# What a strand-and-loop face asks of a small binder: a YolD-like protein from Clostridia

The surface covered here is a patch of exposed strands bordered by loops. Part of it is greasy, part carries positive charge, and one acidic residue sits at its edge. The target is a YolD-like family protein from Clostridia, and the sequence below may be just one domain of it. The binder is a helical miniprotein of 69 residues.

Target sequence: MSIQNRAKIFAPCATLKGYEKAIEAKQRIVVDKIELSEETKEFLDMQLNKINNLLLQKKHPIITVVYFQGDNKNIDEKGEYIQFTGMVAKLNVVSRIIQIVEKRIFFDDIYAITGEEIEL

Starting binder sequence: MLERLRRALEEEDISEMIELMIDFASSPEYRGWPPEELREELAKVRNEEAMKSLFKRFLKAVEEKERAQ

Structure prediction before any mutation:
């Protein structure tokens, strides 16, 4: 599975008909990664810890996450923000990755997490 | 492959079920379920019973394709 096919962002169409298909798959609106305050980072860590505790109890919550996905073609940490909702598959505190269905997301790329089972 | 699938179901291992379905959907080899349909079904799941049910359907589809000889 190509990582490039994991997210879809609504984007303007290309100019030439024959190239729209390839350009659509590779052209996205890109932005800089947002730096989070220490307070926000601490809050996210508390949410991730709660998710981890649920997983240790064999409970797989449904969450919505907003995260940054980098564009390997861009310099200066450009990419896009993606909102995804799904069941948490697993969380690894050592590698600092959370997996939600097919999305494997580094903790450091998370902008926000919501979900009824993780409200503090 | 089939042994891992059956074990995940027997043990009711939700994370393994998800991982196996994602690995299948990432494979260049199609084995009985269109990968994009599988991803759509996974994204719709909202509880563990639905995940187990999806996995049972997935396993059945894989078994039917594997026995074609």
């Amino acid at each position: 599975m190509s990582i490039q096919n994991r997210a879809k962002i609504f984007a303007p169409c290309a100019t030439l008909k024959g190239y729209e298909k390839a350009i659509e798959a590779k052209q996205r609106i890109v932005v800089d990664k947002i730096e989070l305050s220490e307070e926000t980072k601490e809050f996210l860590d508390m949410q991730l810890n709660k998710i981890n505790n649920l997983l240790l109890q064999k409970k797989h919550p449904i969450i919505t996450v907003v995260y940054f996905q980098g564009d390997n073609k861009n310099i200066d940490e450009k990419g896009e923000y993606i909102q995804f909702t799904g069941m948490v598959a697993k969380l690894n505190v050592v590698s600092r990755i959370i997996q939600i269905v097919e999305k494997r997301i580094f903790f450091d790329d998370i902008y926000a997490i919501t979900g009824e089972e993780i409200e503090l | 492959m089939l042994e891992r699938l059956r074990r995940a179901l027997e043990e009711e291992d939700i994370s393994e079920m998800i991982e196996l379905m994602i690995d299948f959907a990432s494979s260049p080899e199609y084995r009985g379920w269109p990968p994009e349909e599988l991803r759509e079904e996974l994204a719709k799941v909202r509880n563990e019973e639905a995940m187990k049910s999806l996995f049972k359907r997935f396993l059945k589809a894989v078994e039917e394709k594997e026995r074609a000889q």

On the target, the greasy part includes M87, A89 and V101, with F84 and I62 nearby. K90, K103 and R104 supply positive charge, E102 supplies negative charge, and H60 lies in a loop with K58 and K59. The starting binder lays I14, I18, E19 and I22 of helix 2 across this patch, adds R39 and L42 from helix 3, and adds E48 and M51 from helix 4.

Both the structures and the outcomes below are computed, not measured: each complex is modelled, then judged at its interface. Each round tests its replacements on the baseline, the best design so far.

## Round 1: I18M/I22R/V45M/R46Y

What does I18M/I22R/V45M/R46Y do to the strength of the complex?

Result: It is predicted to weaken it greatly, so the baseline stands. In the baseline, binder I18 lies against target M87, A89 and V101, while I22 touches V101 and E102. In the loop before helix 4, R46 rests on target I62 and V45 only grazes I62 and M87. With the replacements, the model cannot place the binder reliably, so no new contacts can be read. One plausible factor is I22R, which adds positive charge to a patch that already holds K103 and R104.

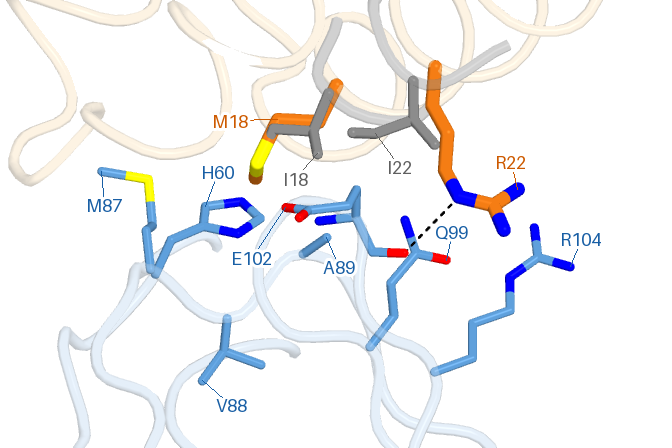
Close-up of I18M and I22R near target H60, M87, A89, E102 and R104, with the old side chains gray, the new ones orange and the target's residues blue. These views use one predicted model apiece and draw its polar contacts as dashes; the description keeps to bonds found in a majority of the models.

## Round 2: M51Y

Does M51Y weaken binding?

Result: Yes, by a large margin in the prediction, and M51 stays. This helix 4 residue of the binder sits against target M87, a contact between two flexible, greasy side chains. With Y51 the binder loses any dependable placement. Since this is the only replacement, the effect belongs to it. Tyrosine's rigid, bulkier ring may not fit where methionine does.

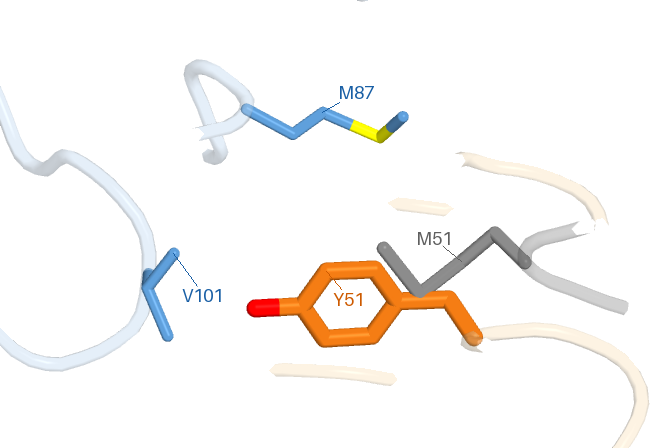
Close-up of M51Y with target M87 and V101.

## Round 3: L42M

What happens to binding of the target when the binder carries L42M?

Result: Binding probably improves, a plain predicted gain, and M42 joins the baseline. Position 42 is on helix 3, where both the old leucine and the new methionine lie against target V101. Elsewhere, binder A43 now meets target F84 and E48 rests on H60. Methionine is greasy like leucine but more flexible, which may let the helix settle better.

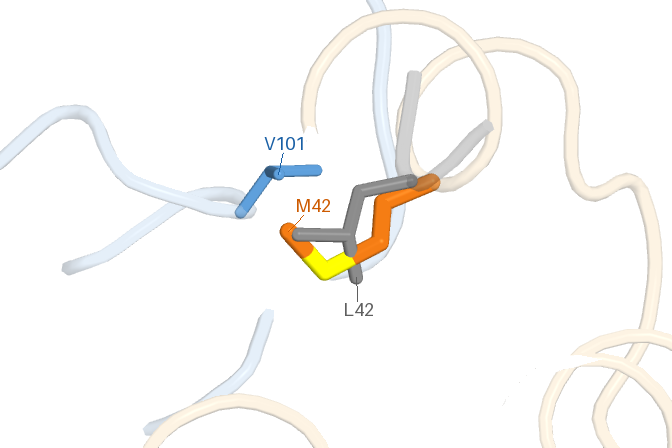
Close-up of L42M with target V101.

## Round 4: S15G/E19L/S26E/A43E

Would S15G/E19L/S26E/A43E strengthen how the binder grips the target?

Result: Yes, the model predicts a plain improvement, and all four replacements join the baseline. Three are on helix 2. S15 gives up a side-chain hydrogen bond to the backbone of target A89, and G15 makes only slight contact there. E19 gives up salt bridges with K90 and R104 and a hydrogen bond to Q99, while L19 lies along K90. S26 touches nothing lasting, but E26 forms a salt bridge with R104. On helix 3, E43 keeps A43's contact with F84, though its negative charge sits near that of target E102. Binder I22 gains contact with V101, and E48 no longer rests on H60. The new charge pairing at E26 may help, but the round cannot separate the four.

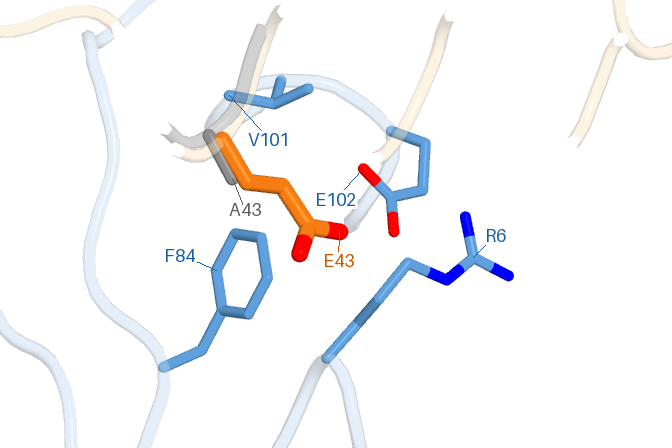
Close-up of A43E with target R6, F84, V101 and E102, the old binder laid onto the new pose.

## Round 5: I14Q/G15S/E26T/R46N

Before I put I14Q/G15S/E26T/R46N on the order sheet, tell me: does it hurt binding to the target?

Result: Yes, predicted binding suffers badly, and none of the four is kept. In the baseline, binder I14 rests on target H60, G15 lies lightly by H60 and A89, E26 pairs with R104, and loop residue R46 brushes I62 and T85. The variant has no trustworthy pose to compare. I14Q puts a polar amide where a greasy side chain meets H60, which may contribute.

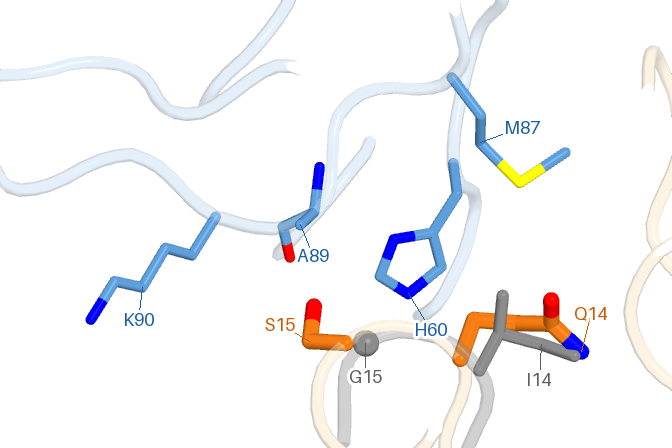
Close-up of I14Q and G15S with target H60, M87, A89 and K90, the variant laid onto the earlier design's pose.

## Round 6: G15S/M21L/I22F/S27D

What does G15S/M21L/I22F/S27D do to the strength of the complex?

Result: It weakens it severely, according to the prediction, and the baseline is unchanged. Binder G15 has only light contact with target H60 and A89, and I22 lies against V101 and E102. M21, on helix 2, and S27, in the loop after it, have no lasting contact with the target. The modelled interface becomes unreliable once all four change. Phenylalanine's extra bulk at position 22 is one possible cause, but the contacts do not settle the matter.

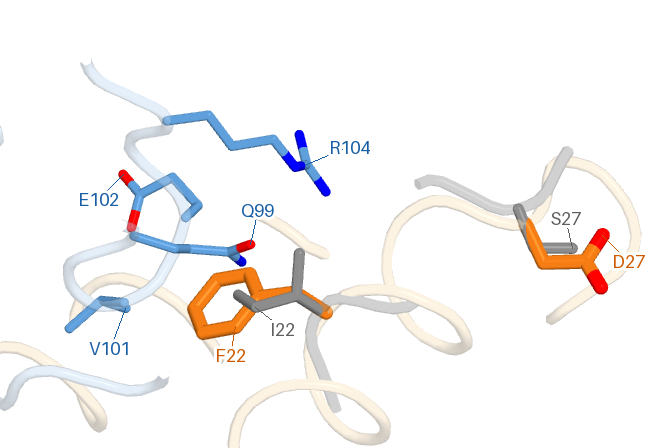
Close-up of I22F and S27D with target Q99, V101, E102 and R104, the variant laid onto the earlier design's pose.

## Round 7: G15H/L19K/E43K/R46E

Does G15H/L19K/E43K/R46E weaken binding?

Result: Yes, the predicted loss is large, and nothing is carried forward. Binder G15 sits lightly by target H60 and A89, L19 covers K90, E43 touches F84 close to E102, and R46 skims I62 and T85. No settled arrangement survives the replacements. L19K is a reasonable suspect, since it sets lysine against the target's own lysine, K90. E43K should ease the charge clash with E102, so charge at that position does not explain the loss.

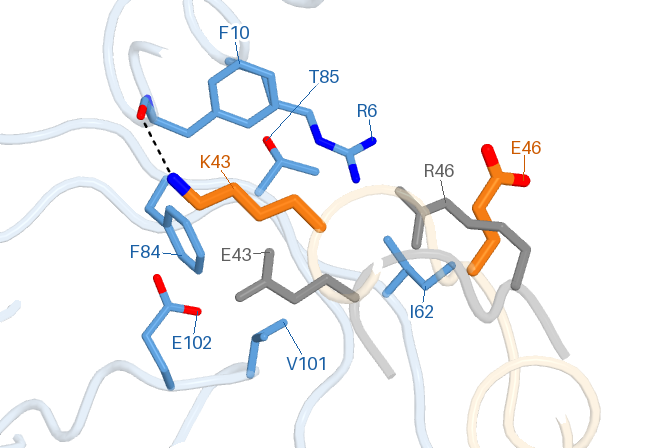
Close-up of E43K and R46E with target I62, F84, T85 and E102.

## Round 8: R39M/E40P/E48L/M51F

What happens to binding of the target when the binder carries R39M/E40P/E48L/M51F?

Result: Binding probably deteriorates, and by a lot, so the baseline holds. On helix 3, binder R39 lies against target E102, while E40 has no lasting contact. On helix 4, E48 makes a side-chain hydrogen bond to the backbone of H60, and M51 sits on M87. The changed binder cannot be docked with any certainty. Proline tends to disrupt helices, so E40P may do harm without ever touching the target.

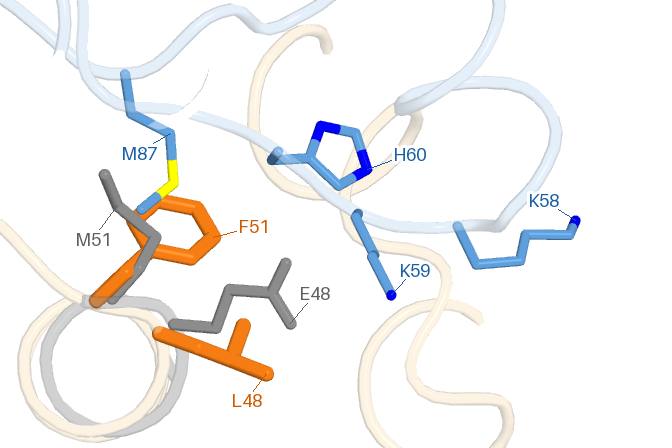
Close-up of E48L and M51F with target K58, K59, H60 and M87, the variant laid onto the earlier design's pose.

## Round 9: G15F/E26K/R39Y/E48I

Would G15F/E26K/R39Y/E48I strengthen how the binder grips the target?

Result: No, it is predicted to loosen the grip greatly, and all four are dropped. The baseline has binder G15 close to target H60 and A89, E26 paired with R104, R39 against E102, and E48 hydrogen-bonded to the backbone of H60. None of these can be traced in the variant, whose placement is too uncertain. E26K may matter, as it would turn an attraction to R104 into a repulsion.

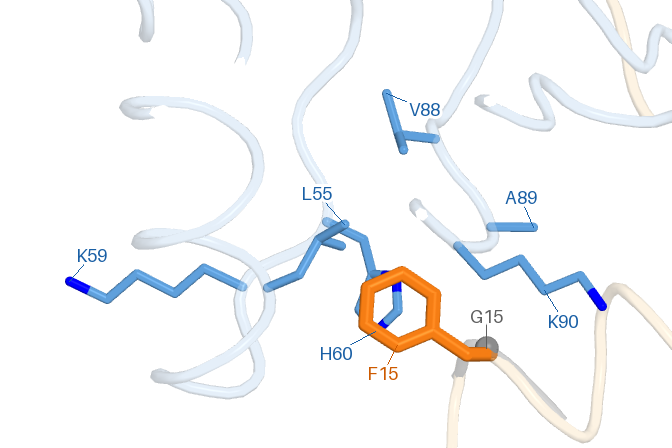
Close-up of G15F with target K59, H60, V88, A89 and K90, the variant laid onto the earlier design's pose.

## Round 10: E26L/E43Q/N47L/M51Q

Before I put E26L/E43Q/N47L/M51Q on the order sheet, tell me: does it hurt binding to the target?

Result: Yes, the expected damage is large, and the baseline stays as it is. Binder E26 pairs with target R104, E43 meets F84, loop residue N47 makes faint contact with M87, and M51 covers M87 more fully. After the change, the model no longer commits to a binding mode. M51Q swaps a greasy partner for M87 for a polar one, a likely contributor among the four.

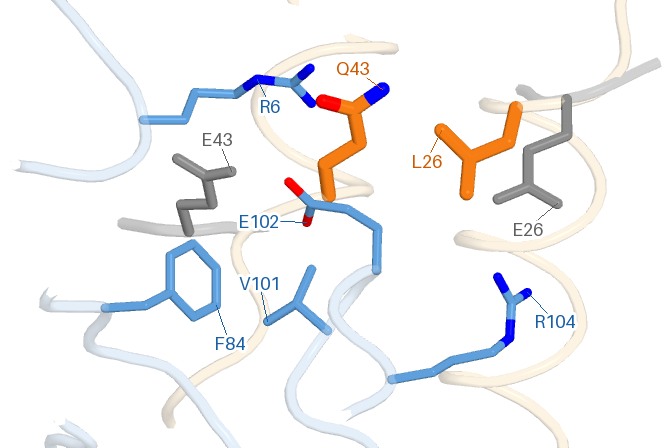
Close-up of E26L and E43Q with target F84, V101, E102 and R104, the variant laid onto the earlier design's pose.

## Round 11: I22T

What does I22T do to the strength of the complex?

Result: Nothing notable is predicted, and I22 remains in the baseline. On helix 2, binder I22 touches target V101 and E102, whereas T22 keeps only the contact with E102. Threonine is smaller and more polar, so it gives up some greasy contact but may suit the exposed, charged edge beside E102.

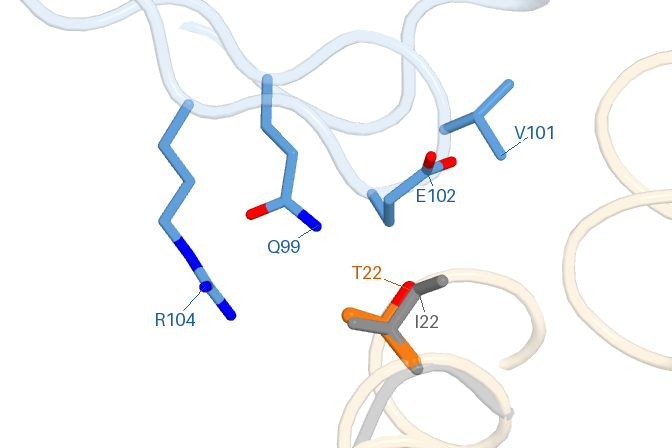
Close-up of I22T with target Q99, V101, E102 and R104.

## Round 12: I18E/E26R/E40I/N47Q

Does I18E/E26R/E40I/N47Q weaken binding?

Result: Yes, heavily, by the model's estimate, and no replacement is retained. Binder I18 fills the greasy stretch of target M87, A89 and V101, and E26 pairs with R104. N47 only just reaches M87, and E40 contacts nothing consistently. The pose falls apart in the prediction. I18E would place a charge among greasy neighbors, which plausibly costs binding.

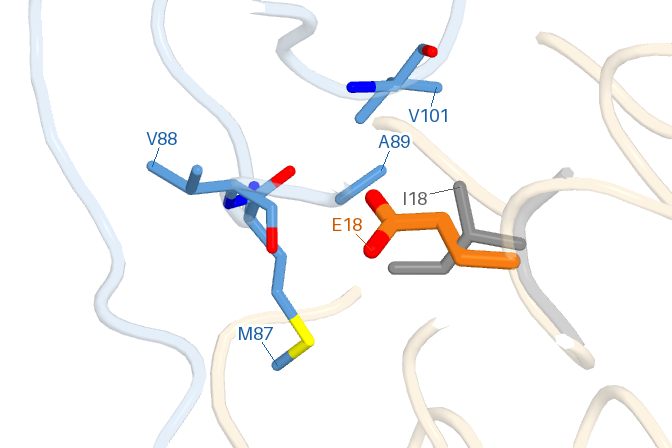
Close-up of I18E with target M87, V88, A89 and V101, the variant laid onto the earlier design's pose.

## Round 13: I18L/E26L/E40M/N47R

What happens to binding of the target when the binder carries I18L/E26L/E40M/N47R?

Result: Binding probably deteriorates sharply, and the baseline is kept. The same four binder positions change as in the previous round: I18 on target M87, A89 and V101, E26 on R104, N47 beside M87, and E40 free of the target. Again no reliable interface remains. I18L stays greasy, so lost greasiness there is not the explanation. E26L removes the charge that pairs with R104, a more likely factor.

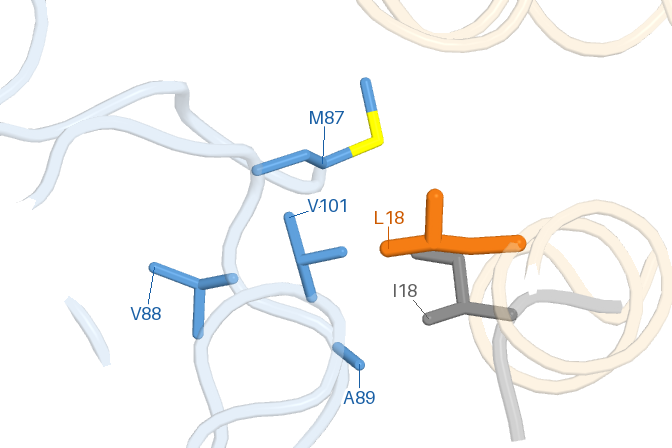
Close-up of I18L with target M87, V88, A89 and V101.

## Round 14: I22T/A25I/P34D/A61F

Would I22T/A25I/P34D/A61F strengthen how the binder grips the target?

Result: Yes, predicted binding shows a plain gain, and all four replacements enter the baseline. T22 again touches target E102 and gives up V101. A25 on helix 2, P34 in a loop and A61 on helix 4 have no lasting target contact, and neither do I25, D34 and F61. Binder R39 gains a salt bridge with E102. Because I22T alone leaves binding level, the other three probably contribute, perhaps by steadying the binder itself, but the contacts do not show which.

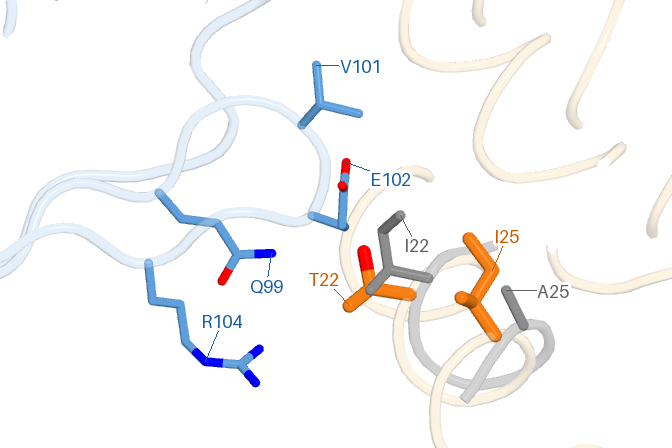
Close-up of I22T and A25I with target Q99, V101, E102 and R104.

## Round 15: R39M/E40K/K44E/E48R

Before I put R39M/E40K/K44E/E48R on the order sheet, tell me: does it hurt binding to the target?

Result: No, it is essentially neutral in the prediction, and the baseline does not change. M39 still lies against target E102 but loses R39's salt bridge. K40 gains contact with target R6, despite their like charges, and position 44 touches nothing lasting before or after. R48 loses E48's hydrogen bond to the backbone of H60 and lightly meets K58 and M87. Gains and losses may offset one another, though the contacts alone cannot prove it.

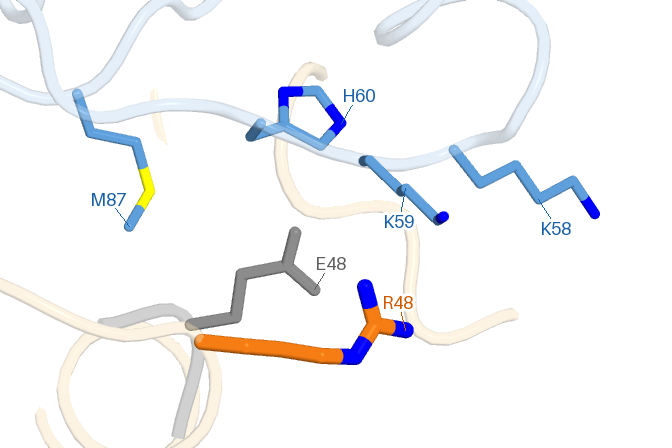
Close-up of E48R with target K58, K59, H60 and M87.

## Round 16: M51R

What does M51R do to the strength of the complex?

Result: It is predicted to weaken it greatly, and M51 stays. The binder's methionine rests on target M87, but with R51 the model finds no dependable placement. As the only replacement, M51R accounts for the whole effect. A charged side chain is a poor match for greasy M87, which probably explains much of the loss.

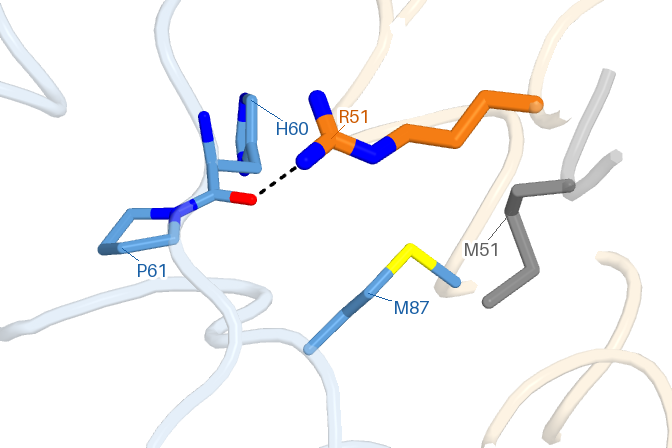
Close-up of M51R with target H60, P61 and M87.

## Round 17: I14L

Does I14L weaken binding?

Result: No, predicted binding looks unaffected, and I14 is kept. On helix 2, isoleucine and leucine both lie against target H60. They are equally greasy and alike in size, so it makes sense that either serves.

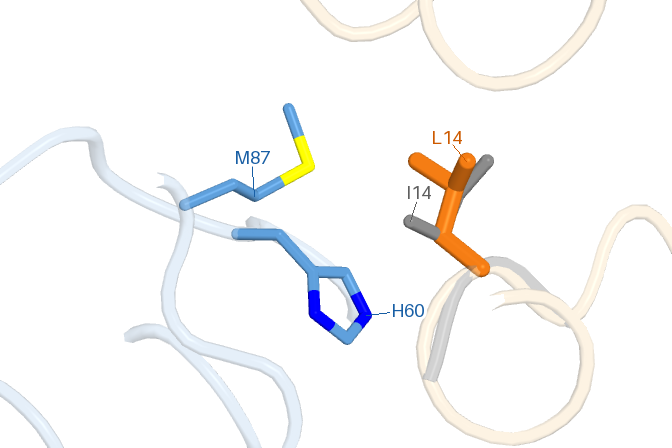
Close-up of I14L with target H60 and M87.

## The overall best design

The best design is the baseline after round 14. It carries S15G, E19L, I22T, A25I, S26E, P34D, L42M, A43E and A61F, and its predicted binding is far better than the starting design's, with a confidently modelled interface.

Final binder sequence: MLERLRRALEEEDIGEMILLMTDFIESPEYRGWDPEELREEMEKVRNEEAMKSLFKRFLKFVEEKERAQ

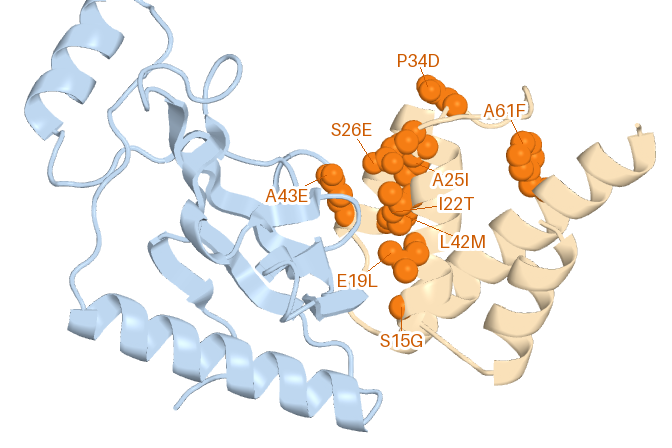
The whole final complex, with the target pale blue, the binder pale orange and the side chains that differ from the start shown as orange spheres.

## What this target wants from a binder

The predictions favor a greasy core. The clearest requirement is methionine at binder position 51, against target M87: tyrosine and arginine each fail there alone, and phenylalanine and glutamine appear only in failing sets. At 42, against V101, methionine is preferred to leucine. At 14, beside H60, isoleucine and leucine serve equally, while glutamine appears only in a failing set. I18 spans M87, A89 and V101 and is best left alone, although its replacements were never tested singly.

Around that core, charge should complement the target. The predictions favor glutamate at 26, facing R104, and a greasy leucine rather than lysine at 19, along K90, but both rest on grouped changes. Threonine is acceptable at 22, beside E102, while arginine and phenylalanine there occur only in failing sets. R39 can pair with E102, and E48 can hydrogen-bond to the loop at H60, yet one set that replaces both holds level, so neither looks strictly essential.

Glycine at 15 and glutamate at 43 belong to the best design, but their separate value is unknown. The main things to avoid are polar or charged side chains against M87, positive charge facing K90 or R104, and proline within helix 3. The first is the best supported, and the other two are cautions drawn from grouped changes.